Mutating a minibinder against a Savagea DUF503 protein

The target is a DUF503 domain-containing protein from Savagea.

Target sequence: MIVSYECTFFIPAVHSLKAKRSIVQRMVQRARQRYNVSVSEVDFQDVWQRATIAVVAVSETKAVAEREVERVLALFESEVEWELTELVKDYF

Starting binder: DDEDDDDDDDLRFAKAQLKKHEERPDTLDRAIRKYSKKADKADDDDDELKRLLKKLERLERLLKVVEGLAEQIKKHIDIFAKILKEKKKKKSH

Modelled complex:
């Protein structure tokens, strides 16, 4: 089972592309280290205050894969200045 | 015991991570082929075809994510292994 969330965030405190990329990369690396997921920024890489991050888990069961992806989403939402604006869930 | 078990555990953890990640591109490739066949069969259903093409677009994006990450982990493993080999050569006093 493949479970994927594409999470789009608005990050209003960011005022340069370099600062946005640094903050996003820090959270992506933290997710990779803590959870059994493949994760990367996939859209708006050249836009300052917006990022779409893809989170993918593969497991024998939907429940296991979805739990890992949900933990990553919870990690991202724990950031005070990150506002979730769109969430797309896919199951393959 | 005069070896650092934490360094060996880090390398073992990184190798286990690679094992999990290097099979994911093949899994996503199979899913892409499956949904491509479904799209071919849905030729006369515009709404279903549109939904399947959107799923295929997302799968192709995810394939790039999993391929890139597996390559990055391989590079990190090579670095960690090199560091550990140097530490074993220089352990003394």
């Amino acid at each position: 089972m493949i479970v994927s969330y594409e999470c789009t965030f608005f990050i209003p405190a960011v005022h340069s592309l370099k600062a946005k990329r640094s903050i996003v990369q820090r959270m992506v690396q933290r997710a990779r280290q803590r959870y059994n997921v493949s994760v990367s920024e996939v859209d708006f890489q050249d836009v300052w205050q917006r990022a779409t991050i893809a989170v993918v888990a593969v497991s024998e069961t939907k429940a296991v894969a979805e739990r890992e992806v949900e933990r990553v989403l919870a990690l991202f939402e724990s950031e005070v200045e990150w506002e979730l604006t769109e969430l797309v869930k896919d199951y393959f | 015991d005069d070896e650092d078990d934490d360094d060996d555990d880090d390398l073992r953890f990184a190798k286990a991570q690679l094992k999990k990640h290097e099979e994911r591109p093949d899994t996503l490739d199979r899913a892409i082929r499956k949904y491509s066949k479904k799209a071919d069969k849905a030729d006369d259903d515009d709404d279903e075809l549109k939904r399947l093409l959107k799923k295929l677009e997302r799968l192709e994006r995810l394939l790039k994510v999993v391929e890139g990450l597996a390559e990055q982990i391989k590079k990190h493993i090579d670095i960690f292994a090199k560091i550990l080999k140097e530490k074993k050569k220089k352990k003394s006093h």

Nothing here was measured: all structures and binding effects are computed predictions.

Flagging Q17H/R61I as probably looser than the reference, meaning the best design so far, here the starting binder. Binder Gln17, in helix 1, only grazes target Arg32, while Arg61, in helix 2, forms a salt bridge with target Glu6 and leans on Val42. The mutant cannot be placed reliably. Isoleucine cannot pair with an acid, which is a plausible cause.

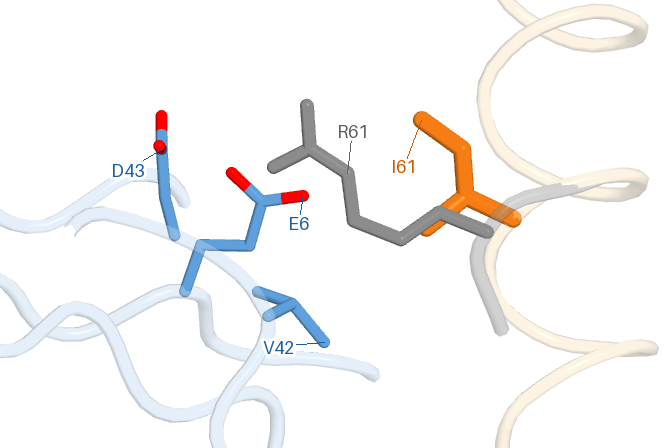
R61I near target Glu6, Val42 and Asp43, with the old side chain gray, the new one orange and target residues blue. These views use one predicted model apiece and draw its polar contacts as dashes; some don't hold up in repeat predictions, and the text doesn't count them.

The predicted affinity conferred by R24W/V66A exceeds that of the reference. In helix 1, Arg24 hydrogen-bonds to target Asn36 and Ser38 and touches Val58. Tryptophan trades those bonds for broad contact with Asn36, Val37, Ser38, Ala57 and Val58, suggesting that this mostly strand surface suits a flat ring. In helix 2, Ala66 nearly loses valine's contact with target Ser38. Both mutations are carried forward.

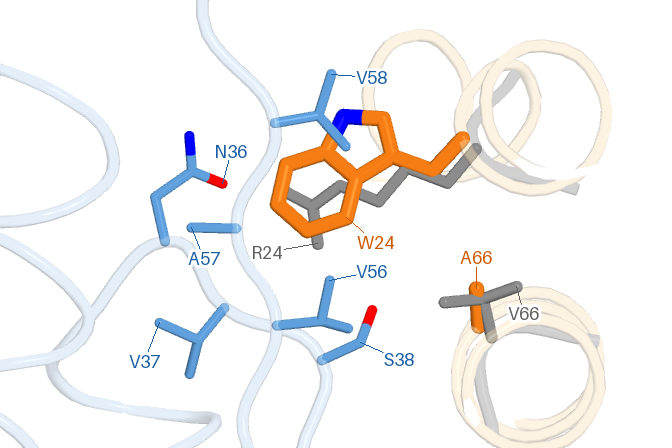
R24W/V66A with target Asn36, Val37, Ser38, Ala57 and Val58.

K55E/V65N on the binder: predicted binding far down, with no dependable placement. In the reference, helix 2 uses Lys55 to pair with target Asp90 and touch Phe92, and Val65 to cover the strand from Ser38 to Ser40. Glutamate would face a like charge, and asparagine puts a polar group in a close-fitting spot. Either could be responsible.

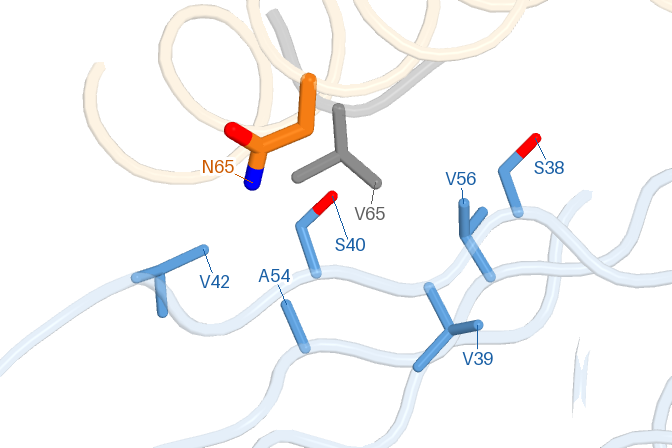
V65N laid onto the earlier pose, near target Ser38, Val39 and Ser40.

Flagging H21T/T27L as probably much looser than the reference. Both sit in helix 1, where His21 hydrogen-bonds to target Asn36 and touches Val37, and Thr27 rests against target Ile2 and Val58. The mutant's position is uncertain. Threonine may be too short to replace histidine, and leucine may fit poorly despite its hydrophobic neighbors.

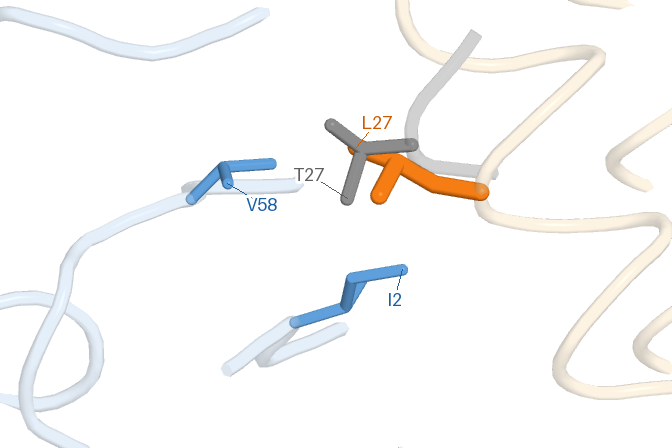
T27L beside target Ile2 and Val58.

The expected affinity conferred by W24H/L62M trails the reference badly, and no convincing complex emerges. Histidine's smaller ring probably cannot cover the patch that Trp24 spans. Methionine replaces helix 2's Leu62, which lies against target Ser4 and Val56, so the damage cannot be assigned to either alone.

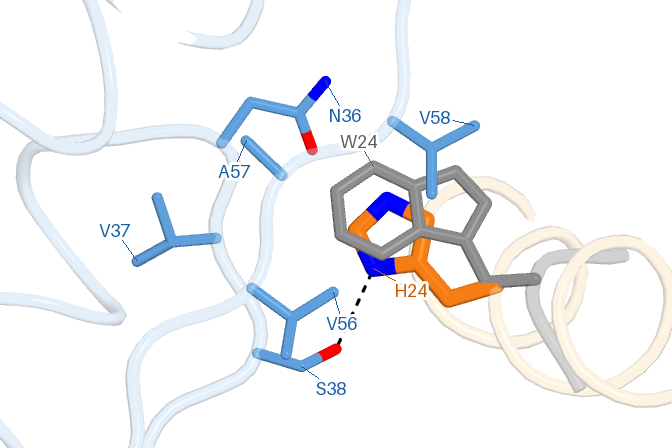
W24H by target Asn36, Val37, Ser38, Ala57 and Val58.

R58A/L62M on the binder: predicted binding down, again without a reliable placement. Alanine removes the salt bridge from helix 2's Arg58 to target Asp90. Methionine at 62 has now appeared in two losing designs, which makes it suspect, although it is never tested alone.

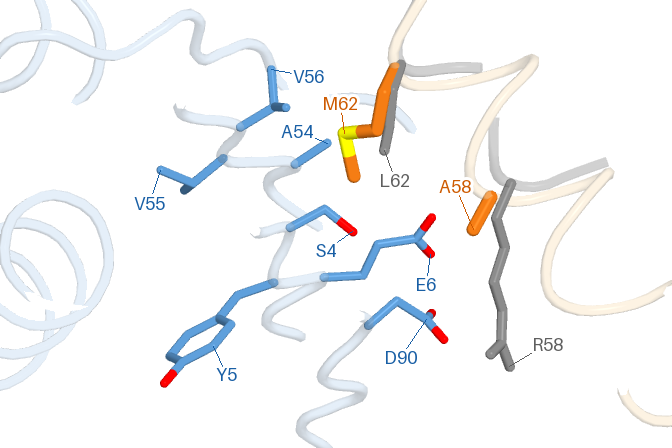
R58A/L62M with target Ser4, Glu6, Val56 and Asp90.

Flagging A31V/R61L as probably looser than the reference. In helix 1, Ala31 hardly reaches target Ile2, whereas valine meets both Ile2 and Phe92. Leu61 keeps the contact with target Val42 but gives up Glu6. The added hydrophobic contact apparently does not make up for the lost salt bridge, consistent with the R61I design.

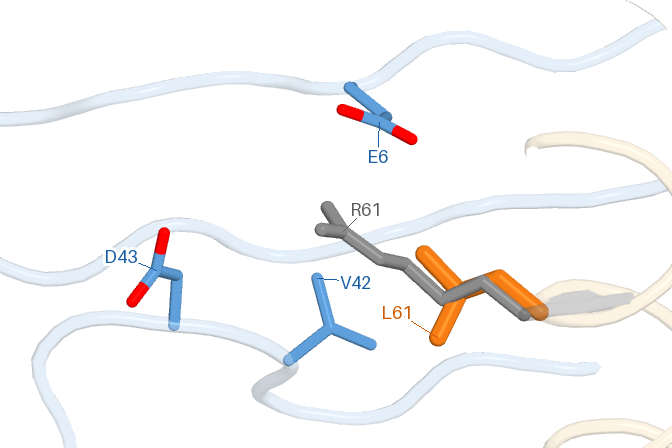
R61L near target Glu6, Val42 and Asp43.

The computed affinity conferred by Q72E/F80L exceeds that of the reference. Both positions are in helix 2. Gln72 hydrogen-bonds to target Arg32, but glutamate only brushes it, and neither residue at 80 touches the target consistently. An acid near arginine may help electrostatically, but the contacts do not explain the gain. Both mutations stay.

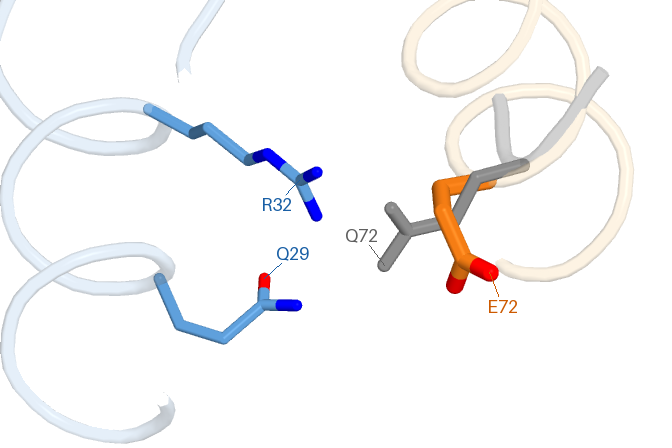
Q72E near target Gln29 and Arg32.

K55M/V65R on the binder: predicted binding sharply down, with the placement unresolved. Methionine cannot reproduce Lys55's salt bridge to target Asp90, and arginine puts a long, charged chain where compact Val65 meets the target strand. These two positions again change together, so their effects remain entangled.

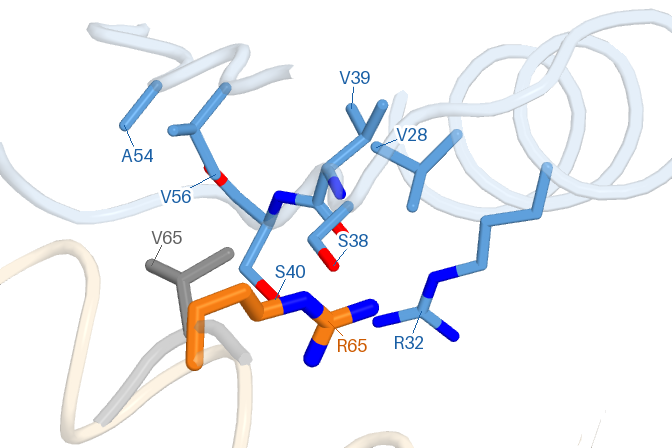
V65R laid onto the earlier pose, near target Arg32, Ser38, Val39 and Ser40.

Flagging Y35E/R58Q as probably much looser than the reference. Tyr35, in the binder's helix 1, lies against target Phe92, while Arg58 touches target Val88 and pairs with Asp90. No trustworthy complex is found. Swapping an aromatic ring for an acid beside Phe92, and close to Asp90, looks costly, and glutamine removes a favorable charge too.

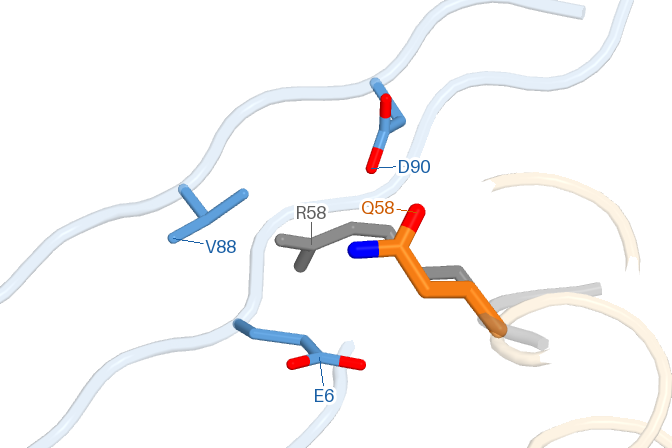
R58Q laid onto the earlier pose, near target Glu6, Val88 and Asp90.

The predicted affinity conferred by T27V/L59E falls far short of the reference, and the binder has no settled position. Valine keeps roughly Thr27's shape beside target Ile2 and Val58 but lacks its hydroxyl. The more drastic change is in helix 2, where glutamate replaces Leu59 against target Phe92. A charge on that ring is the likelier culprit.

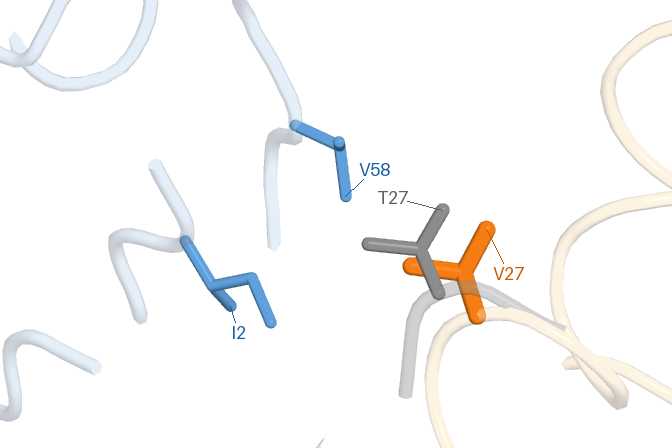
T27V laid onto the earlier pose, beside target Ile2 and Val58.

K20N/L62K on the binder: expected binding far down, with no reliable docking. Lys20, in helix 1, only skims target Asn36, so it seems to have little to lose. Lysine at 62 would bring a charge into leucine's place against target Ser4 and Val56, where it may be hard to keep solvated.

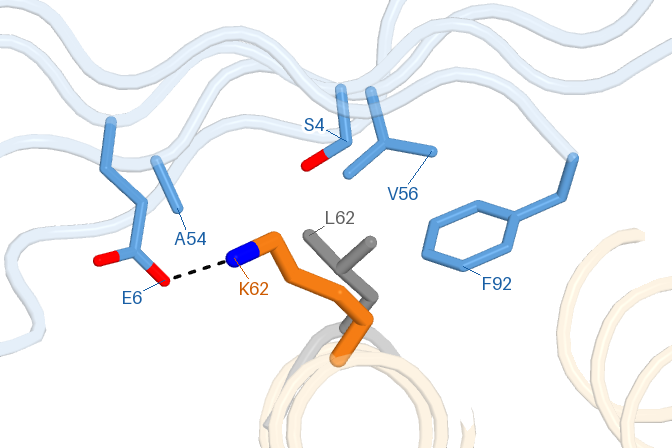
L62K with target Ser4, Glu6, Ala54, Val56 and Phe92.

Flagging Q17E/E72N as probably much looser than the reference. Binder Gln17 and Glu72 each make only glancing contact with target Arg32, yet the mutant cannot be positioned with any certainty. Such light contacts do not explain so large a drop.

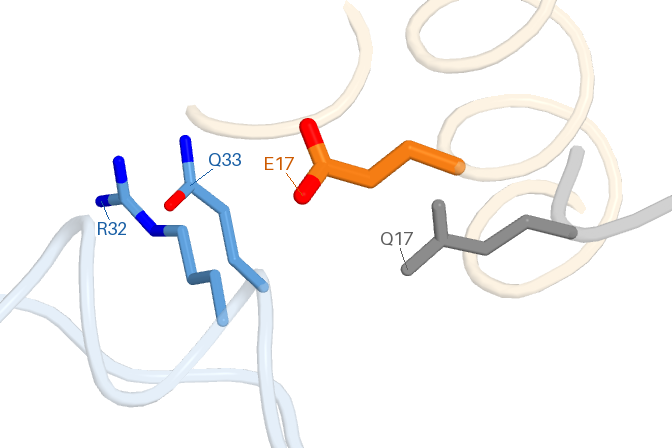
Q17E near target Arg32 and Gln33.

The modelled affinity conferred by H21Q/L69T exceeds that of the reference. Gln21 keeps histidine's hydrogen bond to target Asn36 and adds bonds to Ser38 and the Val37 backbone. In helix 2, Thr69 retains leucine's contacts with target Arg32 and Ser38 while bonding to the Val39 backbone. Elsewhere, binder Phe13 meets target Arg34, and Gln17 bonds to the backbone of target Arg32 and Tyr35. Polar side chains seem well suited to this accessible backbone, and both mutations are kept.

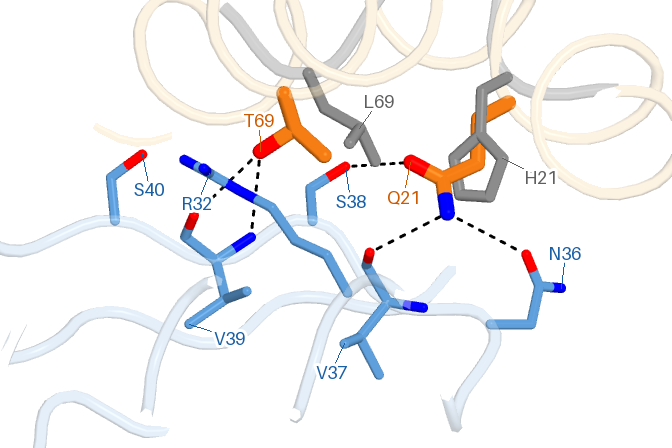
H21Q/L69T with target Arg32, Asn36, Val37, Ser38 and Val39.

Q21R/R58P on the binder: predicted binding about flat. Arg21 bonds to the target backbone at Arg32 and Val37, but the bonds to Asn36 and Ser38 go, as do the new contacts of binder Phe13 and Gln17. Pro58 exchanges the Asp90 salt bridge for contact with target Phe92, which Leu62 now reaches too, and Lys55 bonds to the target's Tyr91 backbone. The salt bridge from 58 therefore looks replaceable, even though proline usually strains a helix. The reference stands.

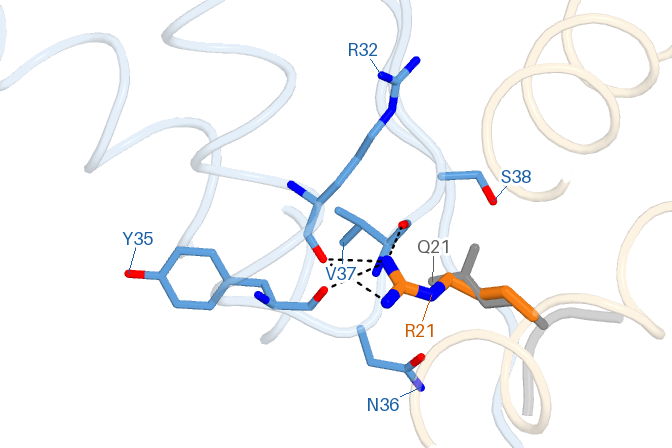
Q21R with target Arg32, Asn36, Val37 and Ser38.

Flagging L59V/H76R as probably indistinguishable from the reference. Valine still touches target Phe92, and farther along helix 2, arginine meets target Gln33 as histidine does. Binder Lys55 trades its Asp90 salt bridge for a bond to the Tyr91 backbone, while Arg58 and Leu62 add contact with target Asp90 and Phe92, respectively. Staying hydrophobic at 59 appears sufficient. Neither mutation is kept.

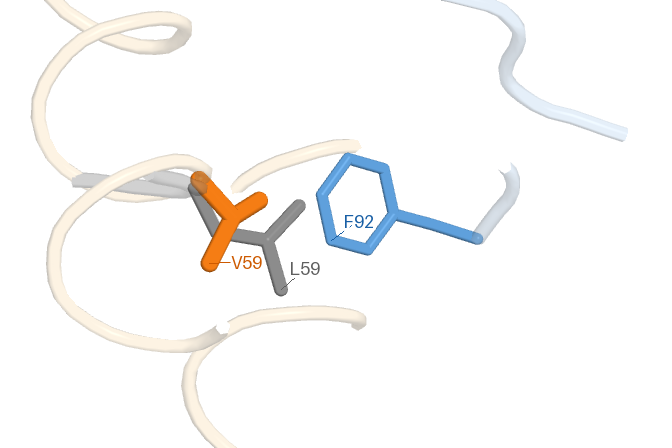
L59V beside target Phe92.

The predicted affinity conferred by K55R/A66L roughly equals that of the reference. Arg55 preserves lysine's interactions with target Asp90 and Phe92 and adds a bond to the Tyr91 backbone. Leu66 reaches target Ser38 and Val56, where alanine contributes little. Binder Thr27 and Arg58 also gain contact, with target Val58 and Asp90. More contact brings no clear benefit, so the reference is unchanged.

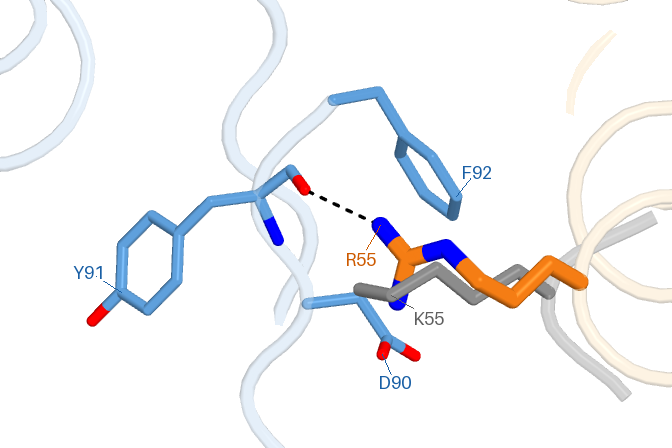
K55R with target Asp90, Tyr91 and Phe92.

L62S/E72Y on the binder: predicted binding up. Ser62 replaces leucine's contacts at target Ser4 and Val56 with a hydrogen bond to Ser4. Where Glu72 touches only Arg32, tyrosine lies along the target helix at Gln29, Arg32 and Gln33 and hydrogen-bonds to Gln33. Binder Arg58 also settles against target Glu6, Val88 and Asp90. The hydroxyl pairing and the ring's wider coverage could both contribute, and both mutations are carried forward.

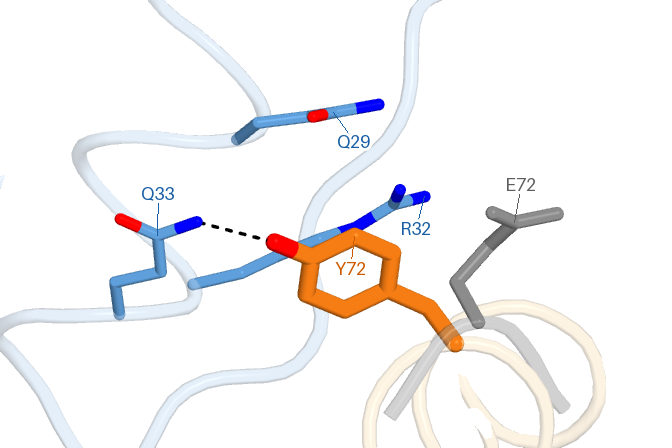
E72Y with target Gln29, Arg32 and Gln33.

Flagging R61K/S62Y as probably indistinguishable from the reference. Lys61 retains arginine's interactions with target Glu6 and Val42. Tyr62 keeps the Ser4 bond, adds one to Glu6 and spreads over target Ala54, Val56 and Phe92. Binder Lys55 gains the Tyr91 backbone bond, but Arg58 loses its recent packing, perhaps offsetting the gains. Position 62 evidently has room for a large residue, so size alone would not explain the methionine and lysine results. Neither mutation is kept.

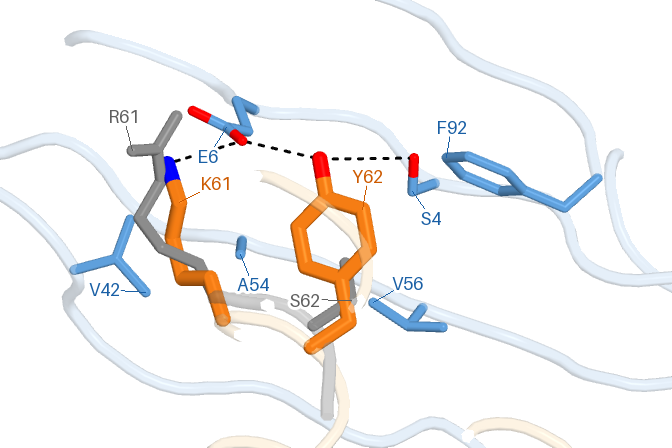
R61K/S62Y with target Ser4, Glu6, Val42, Ala54, Val56 and Phe92.

The best design overall is the one from the L62S/E72Y step, which carries H21Q/R24W/L62S/V66A/L69T/Q72Y/F80L relative to the start. Its predicted binding is far better than the starting binder's, and its interface is modelled with confidence.

Final binder: DDEDDDDDDDLRFAKAQLKKQEEWPDTLDRAIRKYSKKADKADDDDDELKRLLKKLERLERSLKVAEGTAEYIKKHIDILAKILKEKKKKKSH

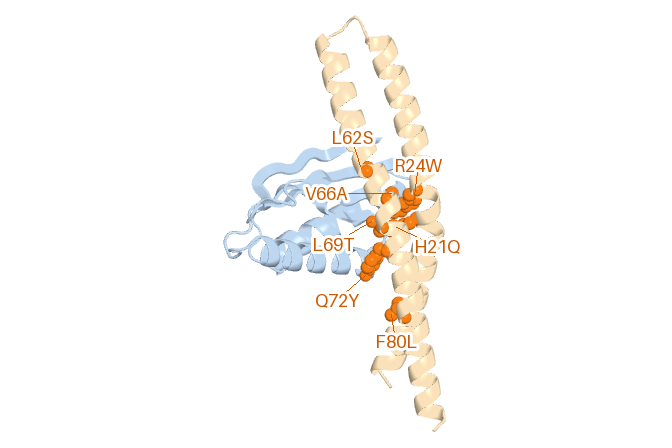
The whole final complex, with the target pale blue, the binder pale orange and side chains that differ from the start as orange spheres.

The predictions favor two helices lying across the target's strands and adjoining helix, though paired mutations make each single-position preference an inference. Around target residues 36 to 39, they favor a broad aromatic at binder position 24, hydrogen-bonding side chains at 21 and 69, and compact valine at 65. Binder Gln17 reaches the nearby backbone, and tyrosine at 72 suits the target helix. Serine or tyrosine at 62 offers a hydroxyl to target Ser4.

Target Glu6 favors arginine or lysine at 61, and Asp90 favors positive residues at 55 and 58, although either salt bridge to Asp90 can be traded for other contacts. Target Phe92 suits an aromatic at 35 and leucine or valine at 59, while binder Thr27 and Leu28 cover target Ile2.

The predictions argue against acids facing Asp90 or Phe92, aliphatic residues at 61, methionine or lysine at 62, polar or charged replacements at 65, and histidine at 24. Both designs that replace Thr27 also fare badly, so it is safest left alone.